# Fitting a helical minibinder to a lipocalin-like domain

A binder for this site must cover exposed hydrophobic side chains while also accommodating nearby charges and loop backbone, where burying a polar group without a partner is costly. The target is a lipocalin-like domain-containing protein from Flavobacterium, and the binder is a three-helix miniprotein of 65 residues. All structures and binding effects here are computed, and none is measured.

Target: MKYIYSLIIISLLSSCFKTGNNQTSKVEKENLNDIKSENIIGSWNFIETRDINGKKLDNYEGSFGTVQATGPKLIYKANFTYEKIFTPKNTDIGNWKFNSKTNTIEQDLYIDSTDFVGKDLIRQKLAIKSVDGKYYERIEDRIIKMEKDEMLIDNRGLVDVYKKEKK

Starting binder: MSEEARKAFRAFRREVGQAEMAGGDPDNDDLWDKAAEAGESFDPDVRKFFMGYVEQYIERFRRRR

Co-folded model of the target and the binder:
């Protein structure tokens, strides 16, 4: 009945995770001196996932099996709303802000309180009611490196690479 | 609810999305077994809720193709 979840998944990810995070133990300002919200505003296309050595991965071991190294399109709007688009029918929406102390995009993911899954999240206090009367789940994405048109996001020790869409 | 459980919920949702993007149809038996492993260390009530969430989410994913 009870299985060893942490041994299988953690051991594989821990091996990849340890080296990547150690090479950037402190966020050093690489090309952008200080990351600011206006640097994040825009549309970002997923390019690839890299291991700790910078090697492109076609797939990797996720928490629930082998996953193809794909990622959503990210849209961060100036009005501090966001979309994270996996498919047209699987899109996260909500509010975002940037925490410059931790170089973290803090996203309040909108939870549909009429949906069975949403009701369960609310009952378990994973989705919290905001001042606007709607329910949100906090999701955080740490920026490892930011350039004018490139953003590297921490993915449990791996690195997800995004490029800003040009106008 | 524990931070471990919160991370499992987020990871599960992301990995289902990645499977959709790859044009694959995630093997529901693999997802169920892996979710059961992920929830093994949860308190019994939290584990029951997590497995119910996983079941409902897989059903929605299957219908969305």
């Amino acid at each position: 009945m009870k299985y060893i979840y942490s041994l299988i998944i953690i051991s594989l990810l821990s091996s990849c995770f340890k080296t990547g995070n150690n090479q950037t133990s402190k966020v050093e300002k690489e090309n952008l001196n200080d990351i600011k919200s206006e640097n994040i505003i825009g549309s970002w296309n997923f390019i690839e996932t890299r291991d700790i050595n910078g090697k492109k991965l076609d797939n990797y071991e996720g928490s629930f099996g082998t996953v193809q190294a794909t990622g959503p399109k990210l849209i961060y709007k100036a009005n501090f709303t966001y979309e994270k688009i996996f498919t047209p029918k699987n899109t996260d929406i909500g509010n975002w802000k940037f925490n410059s102390k931790t170089n973290t995009i803090e996203q309040d993911l909108y939870i549909d309180s009429t949906d069975f899954v949403g009701k369960d999240l609310i009952r378990q206090k994973l989705a919290i009611k905001s001042v606007d009367g709607k329910y949100y789940e906090r999701i955080e994405d740490r920026i490892i490196k930011m350039e004018k048109d490139e953003m590297l996001i921490d993915n449990r020790g791996l690195v997800d690479v995004y490029k800003k869409e040009k106008k | 609810m524990s931070e471990e459980a919160r991370k499992a919920f987020r990871a599960f949702r992301r990995e289902v999305g990645q499977a959709e993007m790859a044009g694959g149809d995630p093997d529901n038996d693999d997802l169920w077994d892996k979710a059961a492993e992920a929830g093994e260390s949860f308190d019994p009530d939290v584990r029951k809720f997590f497995m119910g969430y996983v079941e409902q989410y897989i059903e929605r994913f299957r219908r969305r193709r």

Each step edits the binder and compares the variant with the working design, the best so far.

## The binder's ends and the target's Phe64 loop

Step 1. Arg6 rests against the target's Leu126, while Arg65 has no steady partner. Does changing Arg6 to Lys and Arg65 to Gln compromise recognition?

Prediction: No, recognition improves, and both edits are kept. Lys6 still meets Leu126, and Gln65 grazes the target's Lys89. Less positive charge near that lysine may help, though neither edit is tested alone.

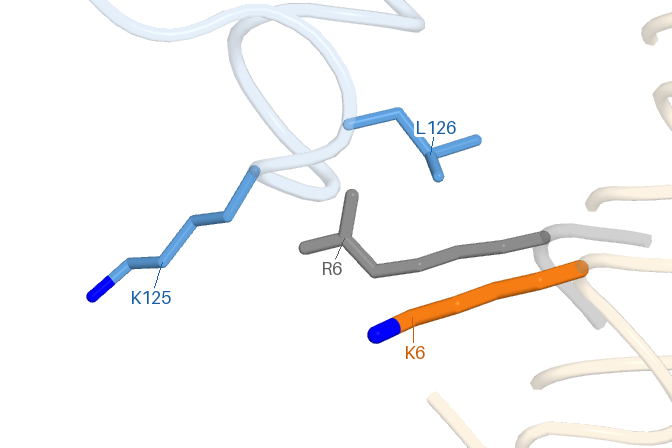
Arg6 to Lys near target Lys125 and Leu126, with the old side chain gray, the new one orange and target residues blue. In every panel, a dashed line is a polar contact in that particular model; some don't hold up in repeat predictions, and the text doesn't count them.

Step 2. Ala38 touches the target's Phe64, Arg63 touches its Phe116, and Gly52 has no lasting contact. Could Ala38 to Val, Gly52 to Ser and Arg63 to Glu give a tighter hold?

Prediction: Yes, a tighter hold, and all three carry forward. Val38 offers Phe64 more hydrocarbon, Ser52 brushes Phe116, and Glu63 makes no steady contact. Fuller packing or a steadier helix without glycine could each contribute.

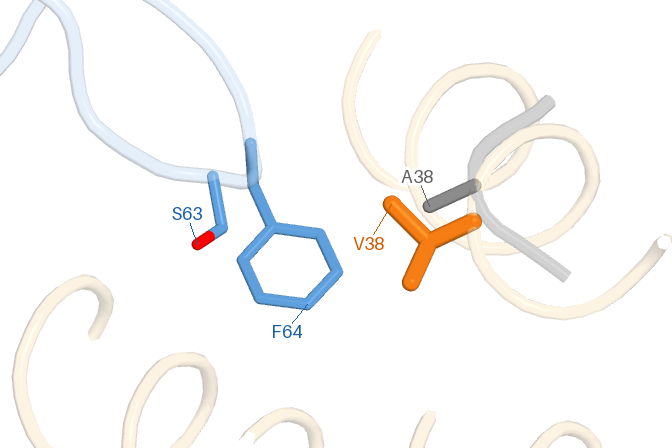
Ala38 to Val beside target Ser63 and Phe64.

## Helix 1 and helix 3

Step 3. Gln18 hydrogen-bonds to the target's Tyr60 and the backbone of Gln68 and Thr70. Met21 covers target Thr70, Gly71, Pro72 and Phe86, and Gln56 meets Phe116 and Val117. How does binding shift, if at all, with Gln18 to Arg, Met21 to Ala and Gln56 to Ala?

Prediction: It shifts sharply downward. Arg18 pairs with the target's Asp160 but loses the Tyr60 and Gln68 bonds. Ala21 reaches only Phe86, and Ala56 scarcely reaches Val117. The combined losses probably outweigh the new salt bridge.

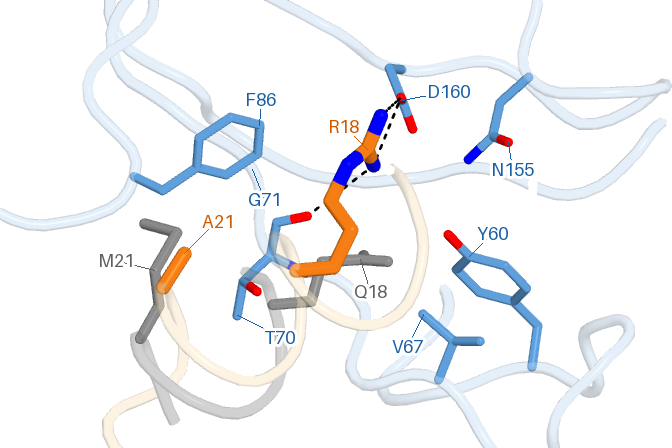
Gln18 to Arg and Met21 to Ala among target Tyr60, Thr70, Phe86 and Asp160.

Step 4. Arg14 hydrogen-bonds to the target's Asn155 near Arg156, while Phe49 lies against its Asp120, Leu121 and Gln124. After Arg14 to Lys and Phe49 to Ile, how well does the binder bind?

Prediction: Probably less well than before. Lys14 keeps Asn155 and gains a salt bridge to target Asp160, but Ile49 touches only Gln124. Reduced coverage may matter, although either edit could be responsible.

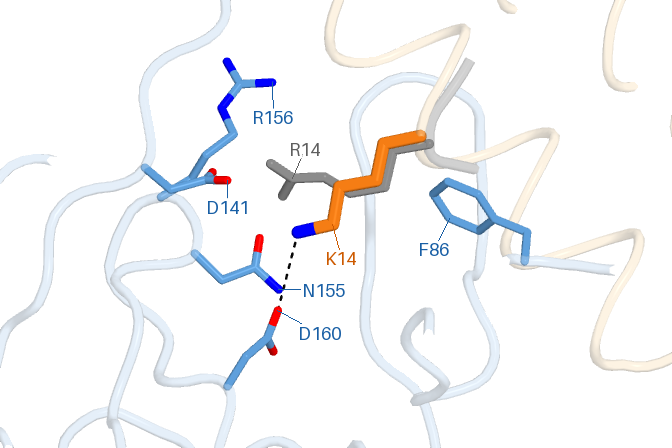
Arg14 to Lys near target Asn155, Arg156 and Asp160.

Step 5. Phe12 sits against the target's Phe64, and Arg64 skims its Lys89. Is changing Phe12 to Val and Arg64 to Glu likely to strengthen binding?

Prediction: No, it probably weakens it greatly. Val12 still touches Phe64, and Glu64 settles against Lys89. The contacts do not explain the drop, though valine offers less surface and suits helices less well.

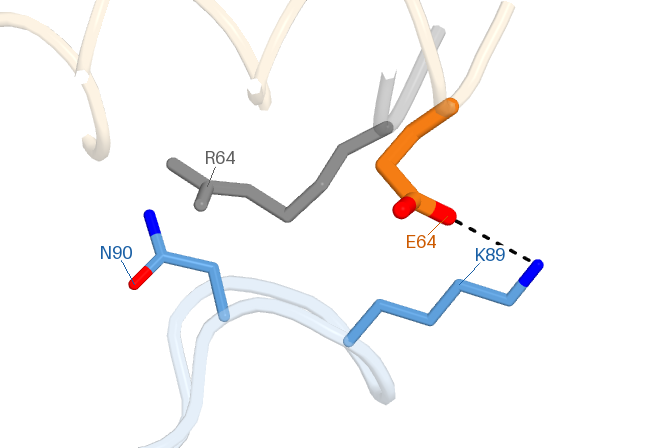
Arg64 to Glu beside target Lys89 and Asn90.

Step 6. Ala8 grazes the target's Phe64, Phe12 presses against it, and Arg60 forms a salt bridge with target Asp115. Do Ala8 to Trp, Phe12 to Val and Arg60 to Trp compromise recognition?

Prediction: Yes, severely. No reliable bound arrangement emerges, so new contacts cannot be read. Added bulk, lost aromatic packing and the missing charge are all possible causes.

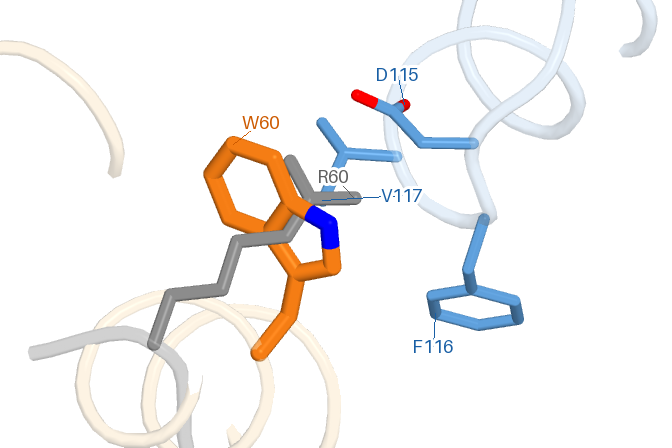
Arg60 to Trp near target Asp115, Phe116 and Val117.

## The far half of helix 1

Step 7. Met21 spans the target's Thr70, Gly71, Pro72 and Phe86. Could Met21 to Phe tighten the hold?

Prediction: No, a much looser hold. Phe21 touches the same residues, so the contacts alone do not explain it. A rigid ring may follow this surface less well than flexible methionine.

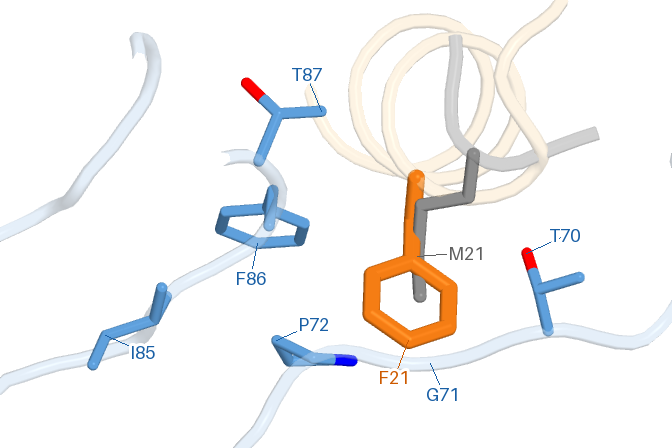
Met21 to Phe against target Thr70, Gly71, Pro72 and Phe86.

Step 8. Glu15 hydrogen-bonds to the backbone of the target's Ser63 and Phe64, pairs with Arg156, and touches Gly62 and Val67. Which way, if any, does Glu15 to Ala move binding?

Prediction: Steeply downward. Ala15 touches only Phe64, the binder shifts position, and its Arg14 loses target Asn155. The carboxylate appears to anchor the helix by satisfying loop backbone and a positive charge together.

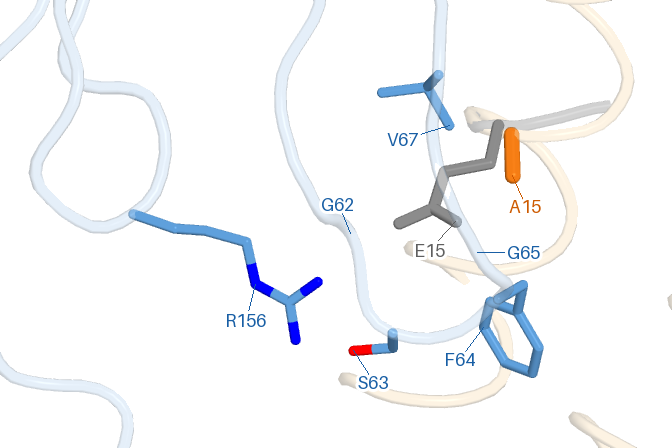
Glu15 to Ala near target Ser63, Phe64, Val67 and Arg156.

Step 9. Gln18 lies against the target's Val67 and bonds to Tyr60 and the Gln68 and Thr70 backbone. After Gln18 to Lys, how well does the binder bind?

Prediction: Probably far less well. Lys18 keeps most partners and pairs with target Asp160, but loses the Gln68 bond, as arginine does. This spot seems to prefer a neutral amide, which both donates and accepts hydrogen bonds, to a long cation.

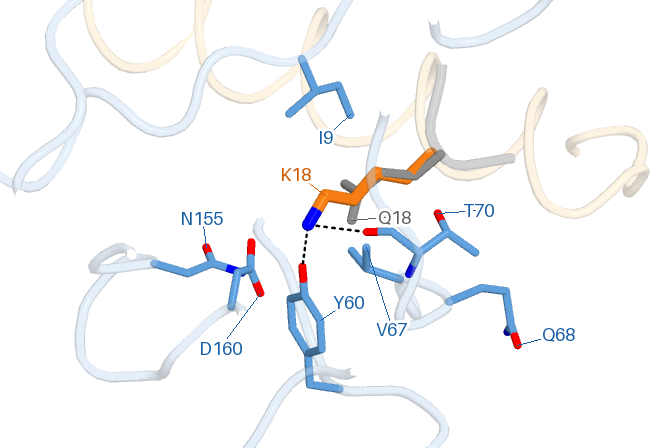
Gln18 to Lys among target Tyr60, Gln68, Thr70 and Asp160.

## The target's helical edge and neighbouring loops

Step 10. Tyr53 leans on the target's Val117. Is Tyr53 to Ile likely to strengthen binding?

Prediction: Yes, likely, and the edit joins the working design. Ile53 meets target Asp120, Leu121 and Gln124, and the binder's Phe9 also reaches Leu121. The compact aliphatic side chain may let the helices nest more closely.

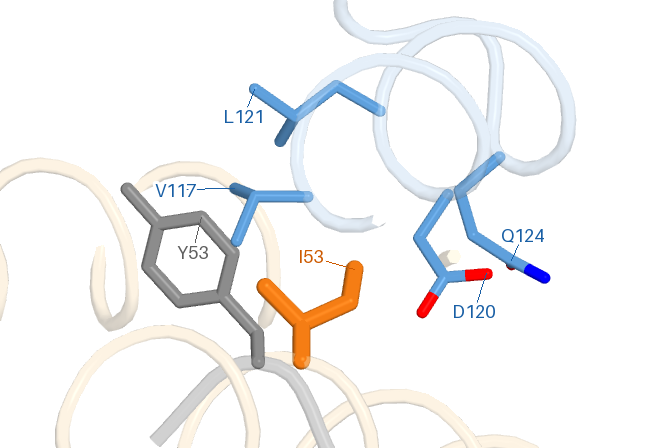
Tyr53 to Ile beside target Val117, Asp120, Leu121 and Gln124.

Step 11. Ala22 touches the target's Gln68, and Arg64 now lies along its Lys89 and Asn90. Do Ala22 to Ser and Arg64 to Ser compromise recognition?

Prediction: Yes, recognition suffers. Ser22 keeps Gln68, but Ser64 has no steady partner, and the binder's Ile53 loses target Leu121. Shorter reach at position 64 is a plausible cause, though the edits are not separated.

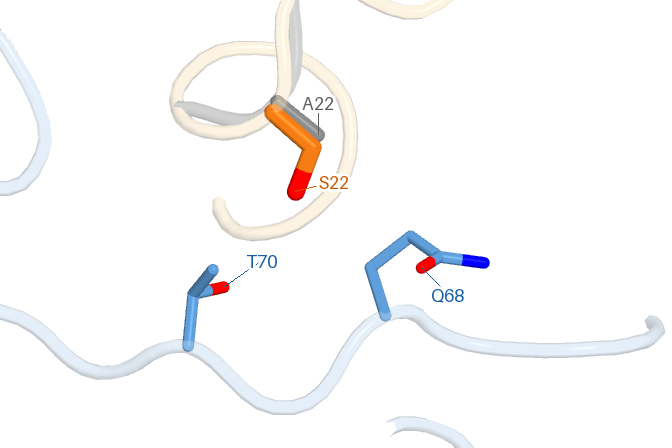
Ala22 to Ser near target Gln68 and Thr70.

Step 12. Ala11 only brushes the target's Ser63, Phe64 and Arg156, while Phe49 now touches just Gln124. Could Ala11 to Ile and Phe49 to Arg give a tighter hold?

Prediction: Yes, a tighter hold, and both are retained. Ile11 fits against Phe64 and Arg156, while Arg49 keeps Gln124 and adds a hydrogen bond to it involving backbone. Filling space beside Phe64 may help, but the credit cannot be divided.

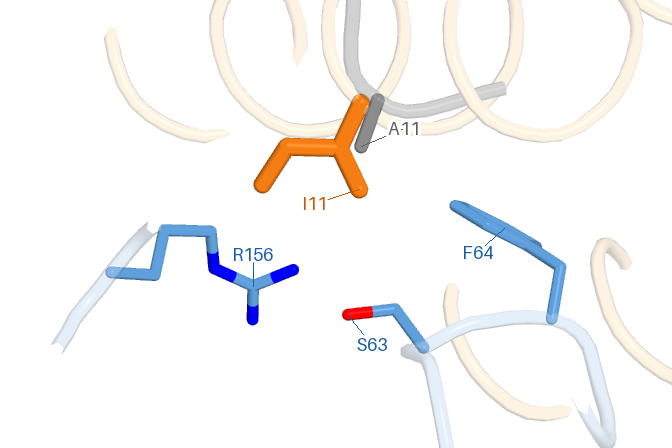
Ala11 to Ile beside target Ser63, Phe64 and Arg156.

## Around the target's Phe64 and Phe86

Step 13. Phe12 and Lys34 both flank the target's Phe64. How, if at all, does binding shift with Phe12 to Leu and Lys34 to Leu?

Prediction: It shifts far downward. The complex cannot be placed with confidence, so no contacts explain the result. Shape may matter here beyond simple hydrophobicity.

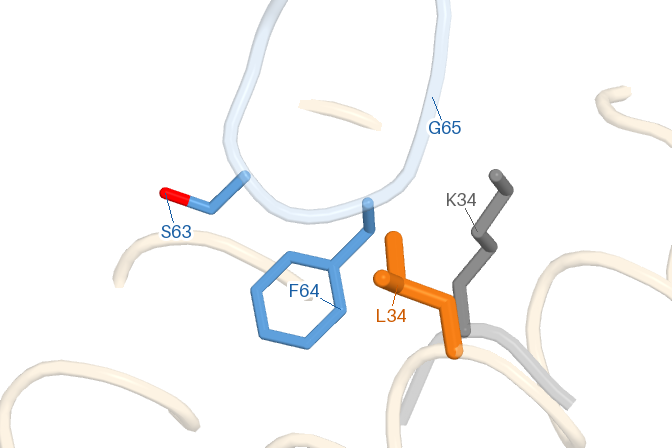
Lys34 to Leu near target Ser63, Phe64 and Gly65, with the variant laid onto the earlier design's pose.

Step 14. Phe12 contacts the target's Phe64, while Arg64 lies along Lys89 and Asn90 and bonds to the Lys89 backbone. After Phe12 to Trp and Arg64 to Tyr, how well does the binder bind?

Prediction: Probably less well. Trp12 keeps Phe64, but the binder's Ala35 loses it, and Tyr64 hardly reaches Lys89. Altered packing around the ring or the lost hydrogen bond could be responsible.

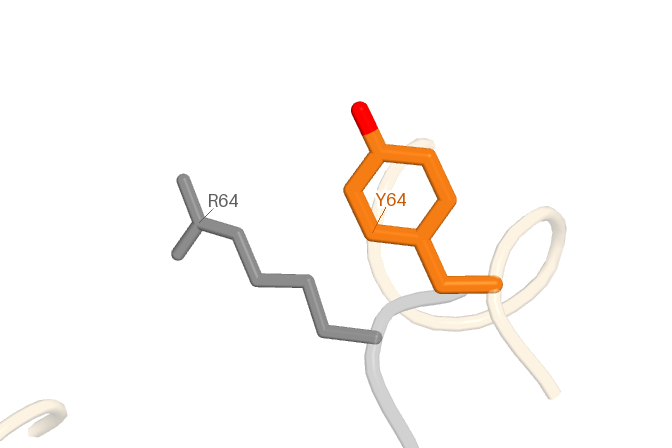
Arg64 to Tyr, with the old binder laid onto the new pose and no target residue close enough to draw.

Step 15. Met21 still covers the target's Thr70, Gly71, Pro72 and Phe86. Is Met21 to Ala alone likely to strengthen binding?

Prediction: No, it probably weakens it. Ala21 retains only Phe86. Taken with the phenylalanine result, this suggests a need for both reach and flexibility.

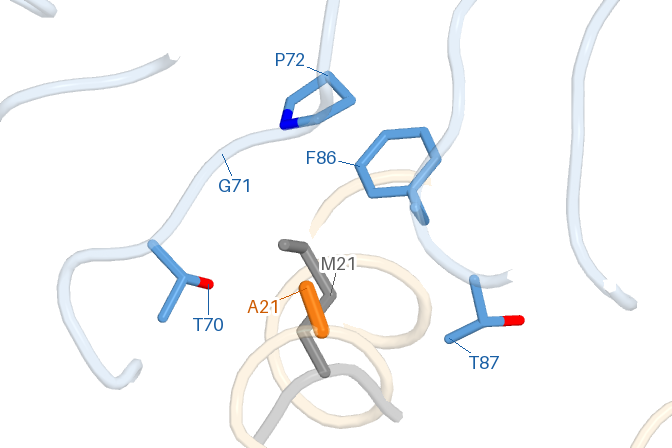
Met21 to Ala near target Thr70, Gly71, Pro72 and Phe86.

Step 16. Met21 covers that same patch, and Val38 touches the target's Phe64. Do Met21 to Ala and Val38 to Ile compromise recognition?

Prediction: Yes, severely. Ala21 again keeps only Phe86, while Ile38 touches target Ser63 as well as Phe64. The drop exceeds that for Ala21 alone, suggesting that isoleucine crowds the loop in this background.

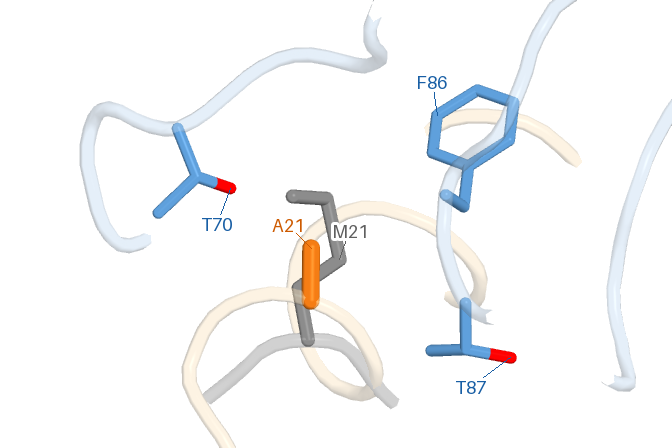
Met21 to Ala near target Thr70, Phe86 and Thr87, with the old binder laid onto the new pose.

## What this target wants

The best design combines steps 1, 2, 10 and 12. It is predicted to bind far better than the start, with a confidently modelled interface.

Final binder: MSEEAKKAFRIFRREVGQAEMAGGDPDNDDLWDKAAEVGESFDPDVRKRFMSIVEQYIERFRERQ

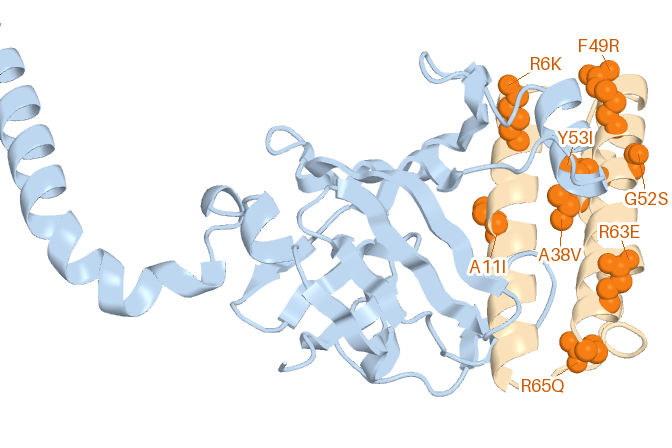
The final complex, with the target pale blue, the binder pale orange and side chains changed from the start as orange spheres.

The predictions favor a closely fitted wall around the target's Phe64, built from the binder's Ile11, Phe12, Lys34, Ala35, Val38 and Phe50. Every variant replacing Phe12 fares worse, though each carries other edits.

Single edits give the clearest preferences: a carboxylate at binder position 15 for the loop backbone and Arg156, a neutral amide at 18 for Tyr60, flexible methionine at 21 for the Phe86 patch, and compact isoleucine at 53 for Leu121. Around these, the modelled binder pairs Arg10 and Arg13 with target Glu137 and Arg60 with Asp115, while Arg49 meets Gln124 and Arg64 reaches Lys89.

The predictions argue against removing the charge at 15 by truncation, placing a cation at 18, putting alanine or phenylalanine at 21 and, more tentatively, exceeding valine's size at 38. An extra salt bridge to the target's Asp160 appears only in variants predicted to bind less well, so it is a poor guide on its own.